The target is the bacterial FdxN element excision controlling factor protein, or a domain of it: MIKNNKMEKLERYRTCIKQLLTDYASLSPSDGEAETELVFDTDRDHYQVVYTGWKNRKPMYGCVLHLDIKGEKIWIQHDGTEIGIADELVKLGVPKSDIVLAFHEPLIRWYTGFAVG

The starting design is a helical minibinder of 94 residues: HEEELREALRSILKAVGGGVNERIVEEIFRRLYVIVEERKGELKDMTDIFRVAQMMFKVAKAILDKNGIELTPRNSHYVYIKMVPFLFDVMNAQ

Co-folded model of the target and the binder:
């Protein structure tokens, strides 16, 4: 019973993350020179949207969104809009106590209303 | 660089503002161009680009809000990511 509820929660979080990142990746600027790629490691719970490609004969590469599941919480390691993806997760039913704004240093997290760790 | 930034802003307004308003484009452009000119010497890699793109996003969001265009989180991501190709060209022109 308790183990089943924990697994159901974690699978719900995985589904939420994959859906959000897939939707966000579809917003690629699509100028034809760079692509956004989804990198999902569901075994270790690492989820990324990565910018890849070339522009004007120079390589363009970087991670634009990075979420992990750690300790039964969602850790937002990188989001350039800061709280945007966290707000989406809350709308999908993830409690703020299960979301860590990991792009803030630990001391700042105490003042955000989200989880510290 | 100026024309590239203006085109990025037009694309943004078309996508999130319901159409291109050149007054709003110019208002955002004037504020963002100051950031670009002040910070272009700091652009050494993609980490720097993402940092400056965040600064540009915050200013753009504030101006859009003032003009009655409230960004959803999804649209916020779009505005943010649209700054990246422009900043990449700025970095590599130096």
């Amino acid at each position: 019973m308790i183990k089943n509820n924990k697994m159901e929660k974690l699978e719900r979080y995985r589904t939420c993350i994959k859906q959000l990142l897939t939707d966000y990746a579809s917003l690629s600027p699509s100028d034809g020179e760079a692509e956004t790629e989804l990198v999902f490691d569901t075994d270790r719970d690492h989820y990324q949207v990565v910018y890849t490609g070339w522009k004007n004969r120079k390589p363009m590469y970087g991670c634009v969104l990075h979420l992990d599941i750690k300790g039964e919480k969602i850790w937002i390691q990188h989001d350039g809009t800061e709280i945007g993806i966290a707000d989406e997760l809350v709308k999908l039913g993830v409690p703020k106590s299960d979301i860590v704004l990991a792009f803030h240093e630990p001391l700042i997290r105490w003042y955000t209303g989200f989880a510290v760790g | 660089h100026e024309e590239e930034l203006r085109e990025a802003l037009r694309s943004i307004l078309k996508a999130v503002g319901g159409g291109v308003n050149e007054r709003i484009v110019e208002e955002i452009f004037r504020r963002l161009y100051v950031i670009v000119e002040e910070r272009k010497g700091e652009l050494k890699d993609m980490t720097d680009i993402f940092r400056v793109a965040q600064m540009m996003f915050k200013v753009a969001k504030a101006i859009l809000d003032k003009n009655g265009i409230e960004l959803t989180p999804r649209n916020s991501h779009y505005v943010y990511i649209k700054m990246v190709p422009f900043l990449f060209d700025v970095m590599n022109a130096q």

The site on the target spans a helix bearing Tyr24 and Leu27, strands bearing Tyr51, Gly62, Val64 and His78, and loops that include Lys55 to Met60 and Gly80 to Glu82. The binder meets it with its third and fourth helices. All structures and effects on binding described here are computed, not measured. Each variant is compared with the parent, meaning the best design so far, which is initially the starting design. Swaps are always made in the binder.

The first variant changes His77 to Glu in the fourth helix, where the histidine rests against target Tyr24 and Leu65. The swap is expected to reduce affinity. Glutamate forms hydrogen bonds to target Tyr24 and to the backbone of Glu82 and Ile83, but it also brings its negative charge close to that of Glu82. Repulsion and the cost of partly burying a charge may outweigh the new bonds.

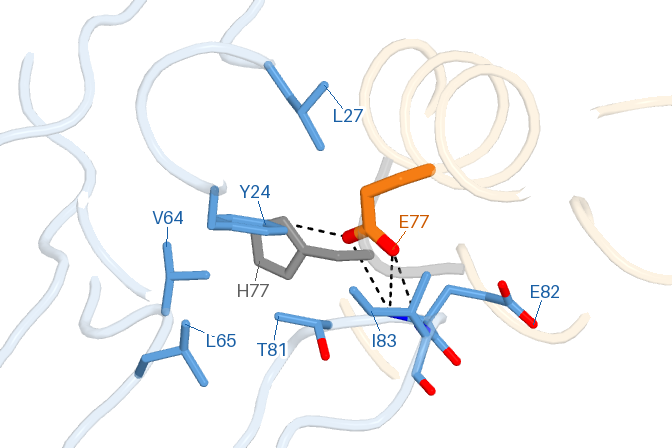
His77 to Glu, with the old side chain in gray, the new one in orange, and target residues including Tyr24, Glu82 and Ile83 in blue. In every panel, a dashed line is a polar contact in that particular model; a bond that most other predictions lack is treated as absent in the text.

Two swaps in the third helix come together, Phe50 to Tyr and Phe57 to Ser. Phe50 lies along target Gly62, Cys63 and Val64, while Phe57 touches target Thr81. This variant scores far below the parent, and no reliable bound structure emerges. An added hydroxyl may fit poorly against the strand, or the loss of the ring at 57 may matter; the pair does not separate these effects.

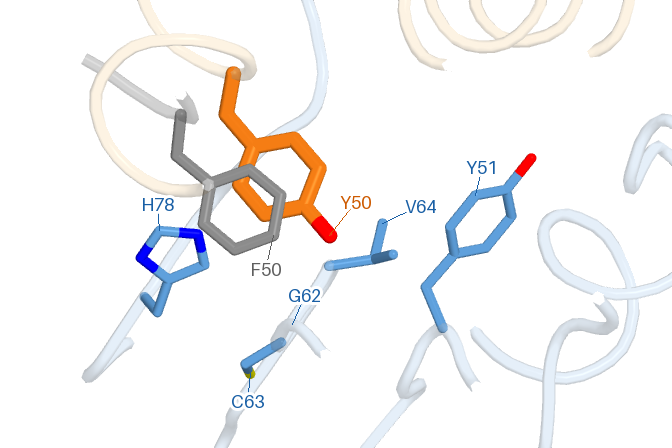
Phe50 to Tyr, with target Tyr51, Gly62, Cys63, Val64 and His78.

Changing Phe50 to Trp alone alters the same contact with target Gly62 through Val64. The predicted effect is strongly negative, and again the binder cannot be placed with confidence. Tyrosine and tryptophan are both larger than phenylalanine and both add a polar group, which suggests a snug, nonpolar space.

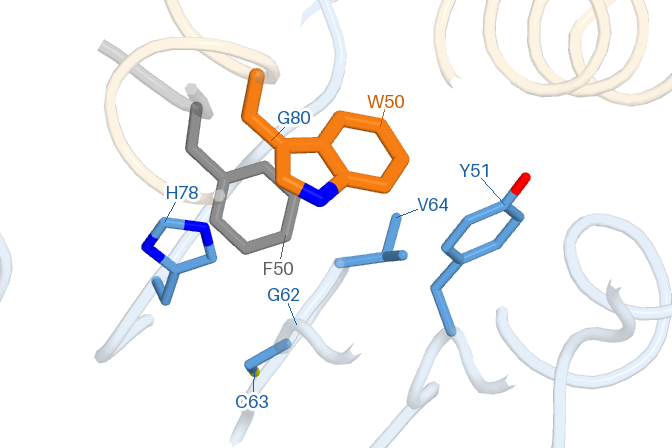
Phe50 to Trp, among target Tyr51, Val64, His78 and Gly80.

In the fourth helix, Phe88 to Gln replaces a ring that nestles against target Lys55, Lys58, Pro59 and Met60. The swap is predicted to be highly deleterious. The modelled complex is too uncertain to assign new contacts, but a polar amide is probably a poor substitute for a ring against proline, methionine and the hydrocarbon stems of lysines.

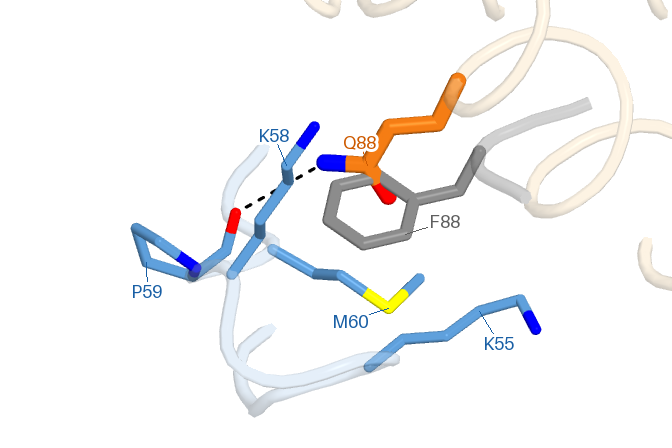
Phe88 to Gln, beside target Lys55, Lys58, Pro59 and Met60.

His77 to Arg puts a positive charge where histidine touches target Tyr24 and Leu65. By the score, this variant is inferior to the parent. Arginine reaches target Tyr24, Leu27 and Glu82, while binder Arg74 loses its salt bridge to target Asp23. Since either charge at 77 is disfavored, the position may prefer a neutral side chain.

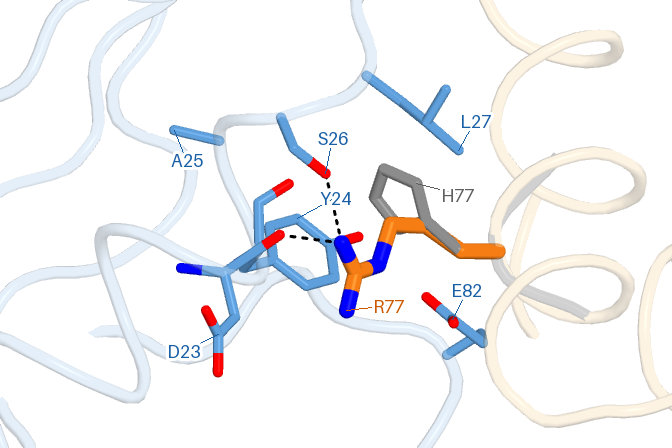
His77 to Arg near target Asp23, Tyr24, Leu27 and Glu82, with the old binder superimposed on the new pose.

Phe88 to Tyr adds only a hydroxyl to the ring that meets target Lys55, Lys58, Pro59 and Met60. It is expected to reduce affinity sharply. Tyrosine makes hydrogen bonds to the backbone of target Lys58 and Pro59 but gives up the packing against Pro59. Accommodating the hydroxyl may unseat the ring, and new hydrogen bonds need not repay the loss of a close nonpolar fit.

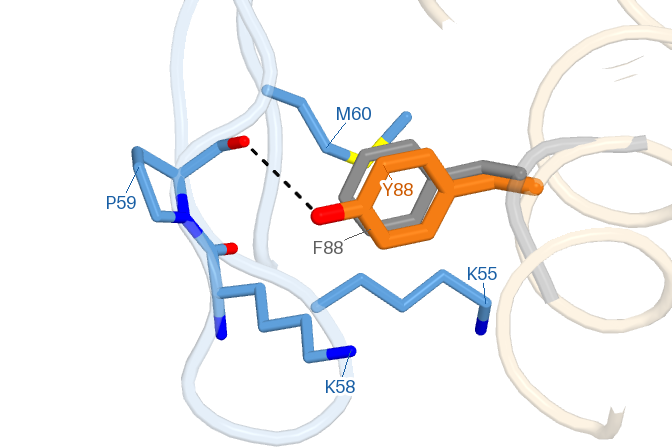
Phe88 to Tyr, with the target loop residues Lys55, Lys58, Pro59 and Met60.

Near the start of the fourth helix, Arg74 to Met replaces a residue that lies against target Asp23, Tyr24 and Leu27 and forms a salt bridge with Asp23. The swap is predicted to be neutral, and the parent is retained. Methionine touches the same residues without the salt bridge, and binder Gln54 gains a hydrogen bond to target Glu82. The long side chain may matter more here than its charge.

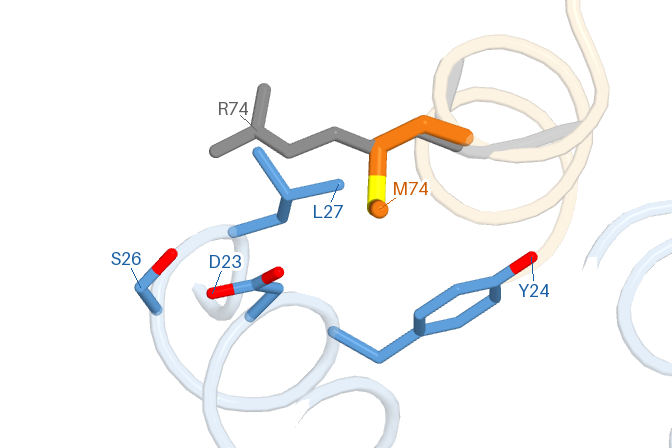
Arg74 to Met, alongside target Asp23, Tyr24, Ser26 and Leu27.

With His77 to Tyr, a larger ring replaces the one beside target Tyr24 and Leu65. The variant scores about level with the parent and is not carried forward. Tyrosine keeps the contact with target Tyr24 and also meets Val64 and Thr81. Set against glutamate and arginine, this suggests that a largely uncharged aromatic ring suits position 77.

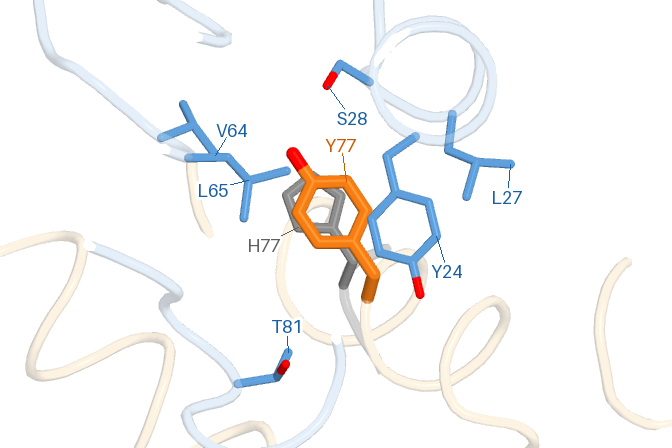
His77 to Tyr, with target Tyr24, Val64, Leu65 and Thr81.

Pro85 to Asp changes a fourth-helix residue that leans on target Lys55. This swap is expected to enhance affinity, and the variant becomes the parent. Aspartate forms a salt bridge with that lysine and touches target Pro29. Charge complementarity is a likely reason. Removing proline may also steady the helix, since proline cannot donate a backbone hydrogen bond.

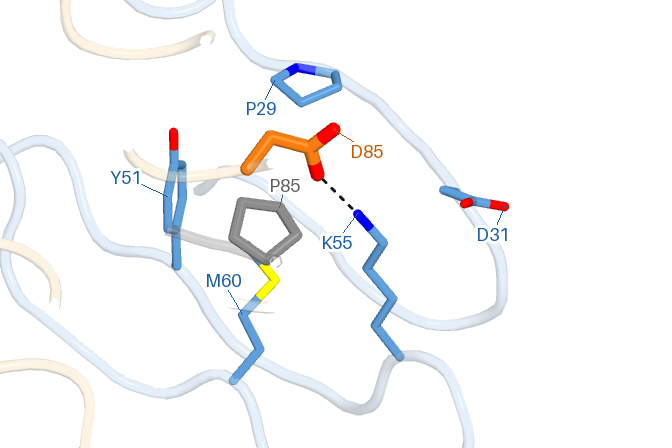
Pro85 to Asp, near target Pro29, Asp31 and Lys55.

On the parent carrying Asp85, Tyr80 to Arg replaces a fourth-helix ring that covers target Gly80 and Thr81. The result is far inferior by the score. Arginine makes a salt bridge with target Glu82 and hydrogen bonds to target Tyr24 and the Gly80 backbone. However, the binder moves on the site, and its Gln54 loses hold of target Gly80. The added polar contacts apparently cannot replace a flat ring against this loop.

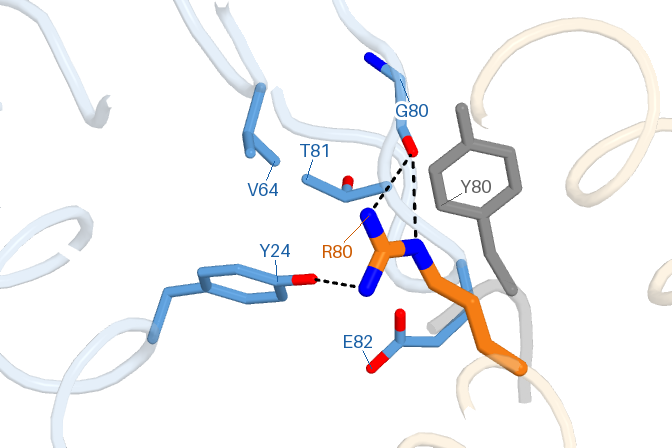
Tyr80 to Arg, with target Tyr24, Gly80, Thr81 and Glu82.

Phe88 to Arg exchanges the ring against target Lys55, Lys58, Pro59 and Met60 for a flexible cation. A large loss of affinity is predicted. Arginine finds a salt bridge with target Asp31 but keeps only Met60 of the former partners, and binder Asn92 parts from target Lys58. As with glutamine and tyrosine, the likely fault is polarity where the loop favors a wholly nonpolar ring.

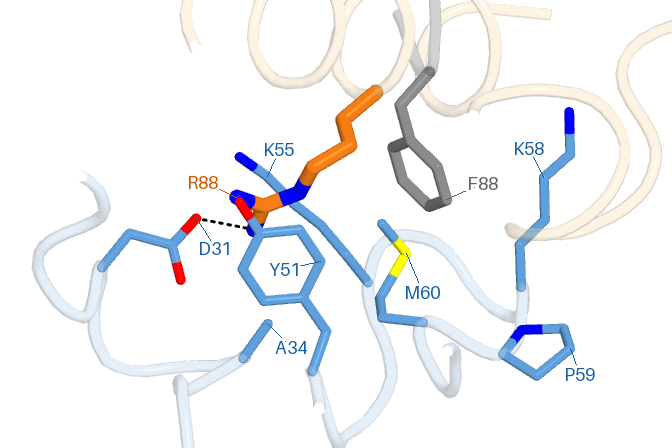
Phe88 to Arg, among target Asp31, Lys55, Lys58 and Met60.

Val84 to Ala trims a fourth-helix side chain that only grazes target Tyr51. The predicted effect is strongly negative. Alanine makes no consistent contact with the target, yet losing so light a touch hardly explains the size of the drop. Valine may fill space that supports neighboring interface residues.

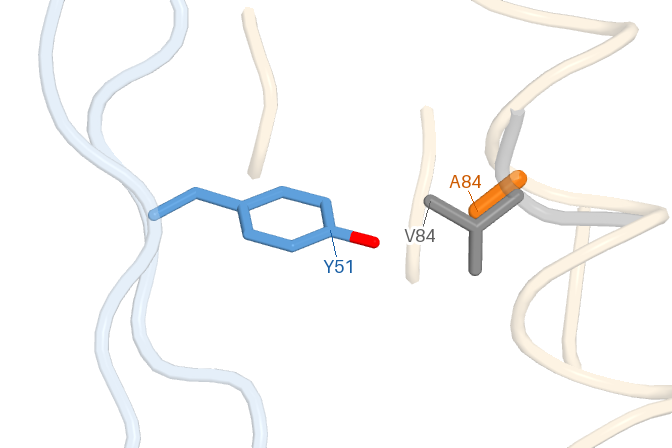
Val84 to Ala, opposite target Tyr51.

Val84 to Leu instead enlarges the side chain that brushes target Tyr51. This variant also scores far below the parent. Leucine makes only glancing contact with target Tyr51 and Val64, while binder Phe88 loses its contact with target Lys58 and binder Gln54 its packing against target Gly80. With both smaller and larger residues disfavored, valine's particular size and shape seem to matter.

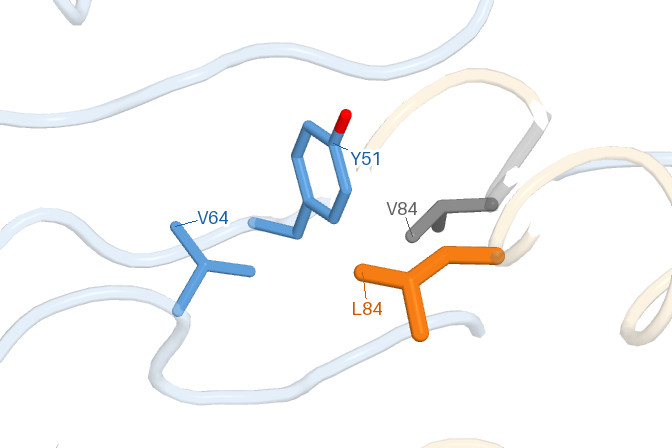
Val84 to Leu, opposite target Tyr51 and Val64.

The next variant combines Gln54 to Tyr with Arg74 to His. Gln54, in the third helix, hydrogen-bonds to the backbone of target Gly80 and touches Glu82; Arg74 pairs with target Asp23 and contacts Tyr24 and Leu27. Together the swaps are predicted to be highly deleterious, leaving no dependable model of the complex. The tolerance of methionine at 74 casts suspicion on the bulky ring at 54, but histidine is not methionine, and neither swap is tested alone.

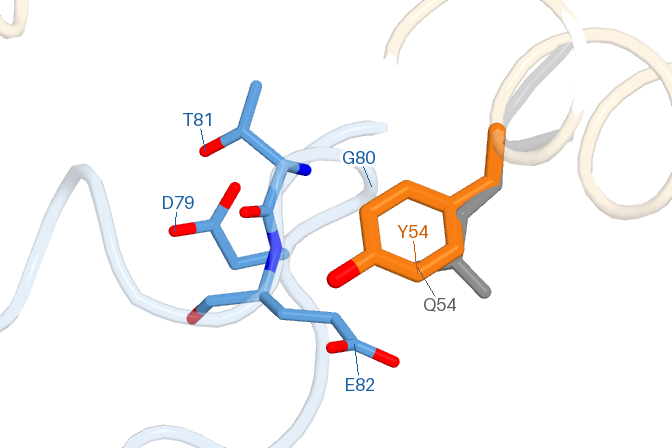
Gln54 to Tyr near target Asp79 through Glu82, with the variant superimposed on the parent's pose.

Leu13 to Lys falls in the first helix, where the leucine has no lasting contact with the target. The variant is superior by the score and becomes the parent, carrying Lys13 with Asp85. Lysine does not engage the target either, but the binder settles differently: its Met46 reaches target Gly62, its Phe50 trades Gly62 for target Gly80, and its Gln54 moves a hydrogen bond from the backbone of Gly80 to that of target Thr81. The effect is presumably indirect, and the contacts do not reveal its cause.

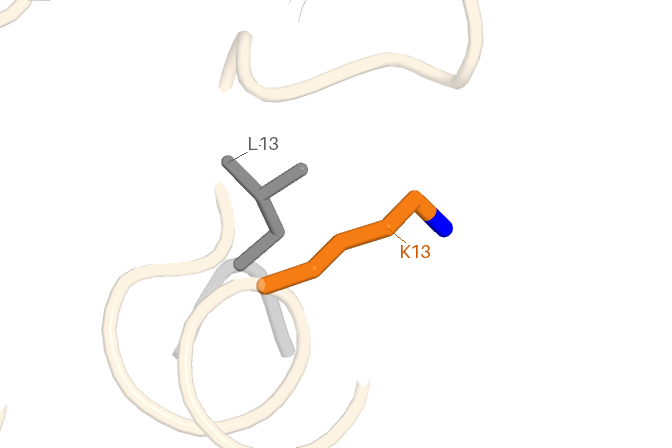
Leu13 to Lys, with the old binder superimposed on the new pose and no target residue near enough to draw.

In the third helix, Met46 to Glu replaces a side chain that now spreads across target Tyr51, Met60, Tyr61 and Gly62. The swap is expected to reduce affinity. Of these partners, glutamate retains only Gly62. A carboxylate is probably ill suited to a largely nonpolar patch that flexible methionine can cover.

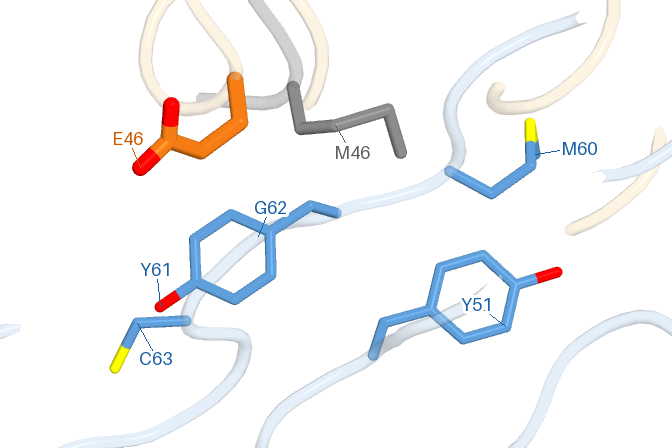
Met46 to Glu, with target Tyr51, Met60, Tyr61 and Gly62.

Thr47 to Asn and Asp65 to Glu are made together in the third helix. Thr47 just skims target His78, and Asp65 has no regular partner on the target. The predicted effect is positive, so both swaps pass into the parent. Asn47 sits more fully against His78, while Glu65 stays out of the interface. Elsewhere, binder Ile81 and Asp85 gain packing against target Tyr51 and Lys55, respectively. A closer fit at His78 is a plausible reason, although neither swap can be credited alone.

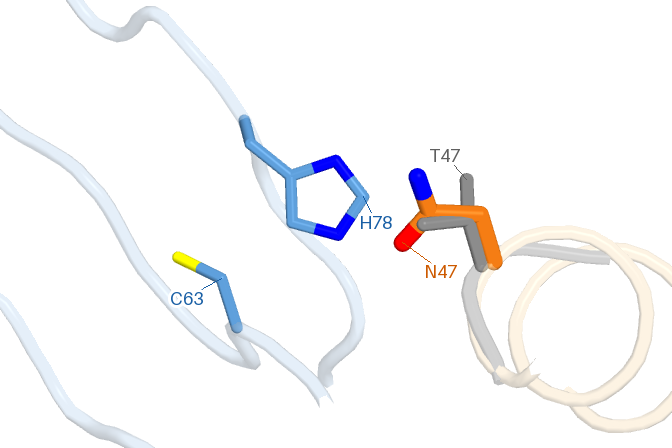
Thr47 to Asn, beside target Cys63 and His78.

Asp85 to Pro restores the starting residue where the parent's aspartate rests against target Lys55. The variant scores far below the parent. Proline still touches the lysine, so contact alone does not explain the difference. The result agrees with the earlier, opposite swap, and again suggests a benefit from negative charge near Lys55, a more regular helix, or both.

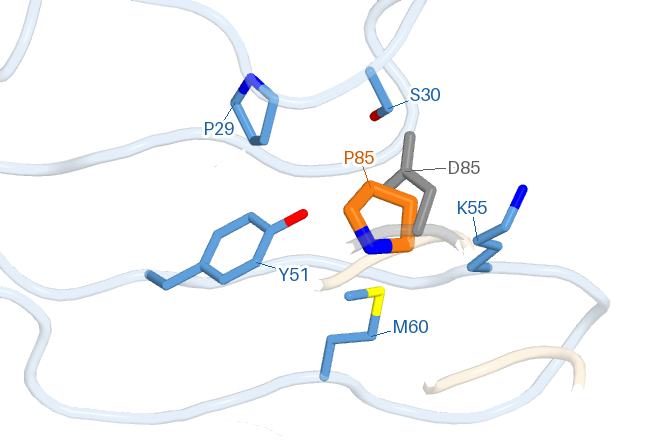
Asp85 to Pro, near target Pro29, Tyr51 and Lys55.

Tyr80 to Leu replaces a residue that now lies across target Gly80, Thr81 and Glu82 and hydrogen-bonds to the Gly80 backbone. The swap is predicted to be deleterious. Leucine still meets Gly80 and Thr81 but loses the hydrogen bond and the Glu82 contact, and the binder changes position. Taken with the arginine variant, this suggests that the loop favors tyrosine's combination of a flat ring and a hydroxyl.

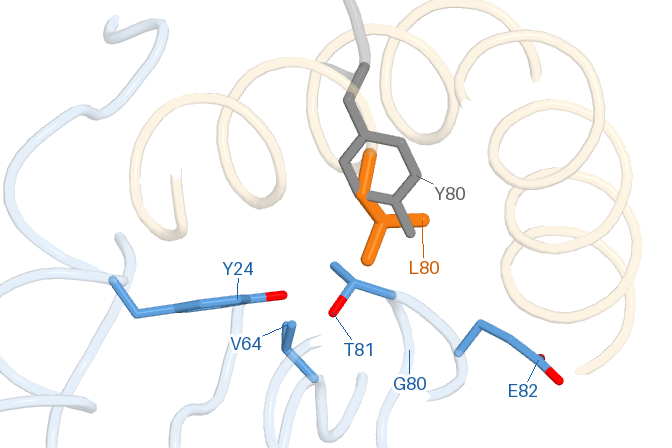
Tyr80 to Leu, with target Val64, Gly80, Thr81 and Glu82.

The best design of the series carries Leu13 to Lys, Thr47 to Asn, Asp65 to Glu and Pro85 to Asp. It scores far above the starting design, and its interface is predicted with confidence.

Its sequence is: HEEELREALRSIKKAVGGGVNERIVEEIFRRLYVIVEERKGELKDMNDIFRVAQMMFKVAKAILEKNGIELTPRNSHYVYIKMVDFLFDVMNAQ

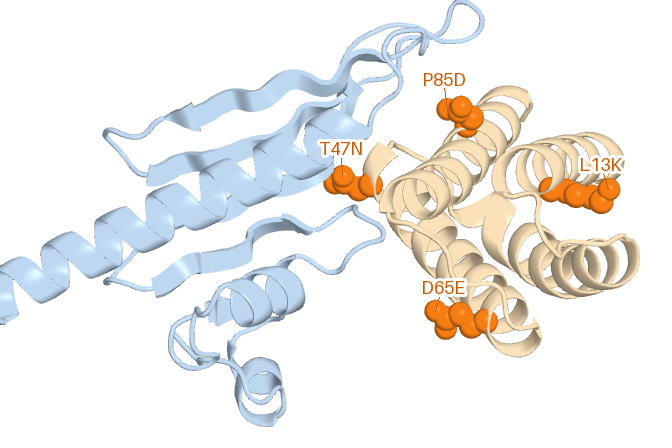
The whole final complex, with the target in pale blue, the binder in pale orange, and side chains that differ from the start as orange spheres.

Against this target, the predictions favor a binder with closely fitted nonpolar side chains: Phe50 against target Tyr51, Val64 and Gly80, Phe88 against the target loop from Lys55 to Met60, Met46 beside target Met60 and Gly62, and a compact valine at 84. They also favor tyrosine at 80 over the target's Gly80 loop, and a ring such as histidine or tyrosine at 77 next to target Tyr24. Position 74 accepts methionine as readily as arginine.

Among polar residues, the predictions prefer aspartate to proline at 85, near target Lys55. In the final model, binder Asp89 forms a salt bridge with that lysine, Gln54 bonds to the backbone of target Asp79 and Thr81, and Asn47 meets target His78, although none of these three is tested alone. Away from the interface, lysine is favored over leucine at 13. The swaps to avoid are those that enlarge the ring at 50, add polarity at 88, resize 84, remove the ring at 80, or put an acid at 46 or either charge at 77, even when the model offers new hydrogen bonds or salt bridges in return.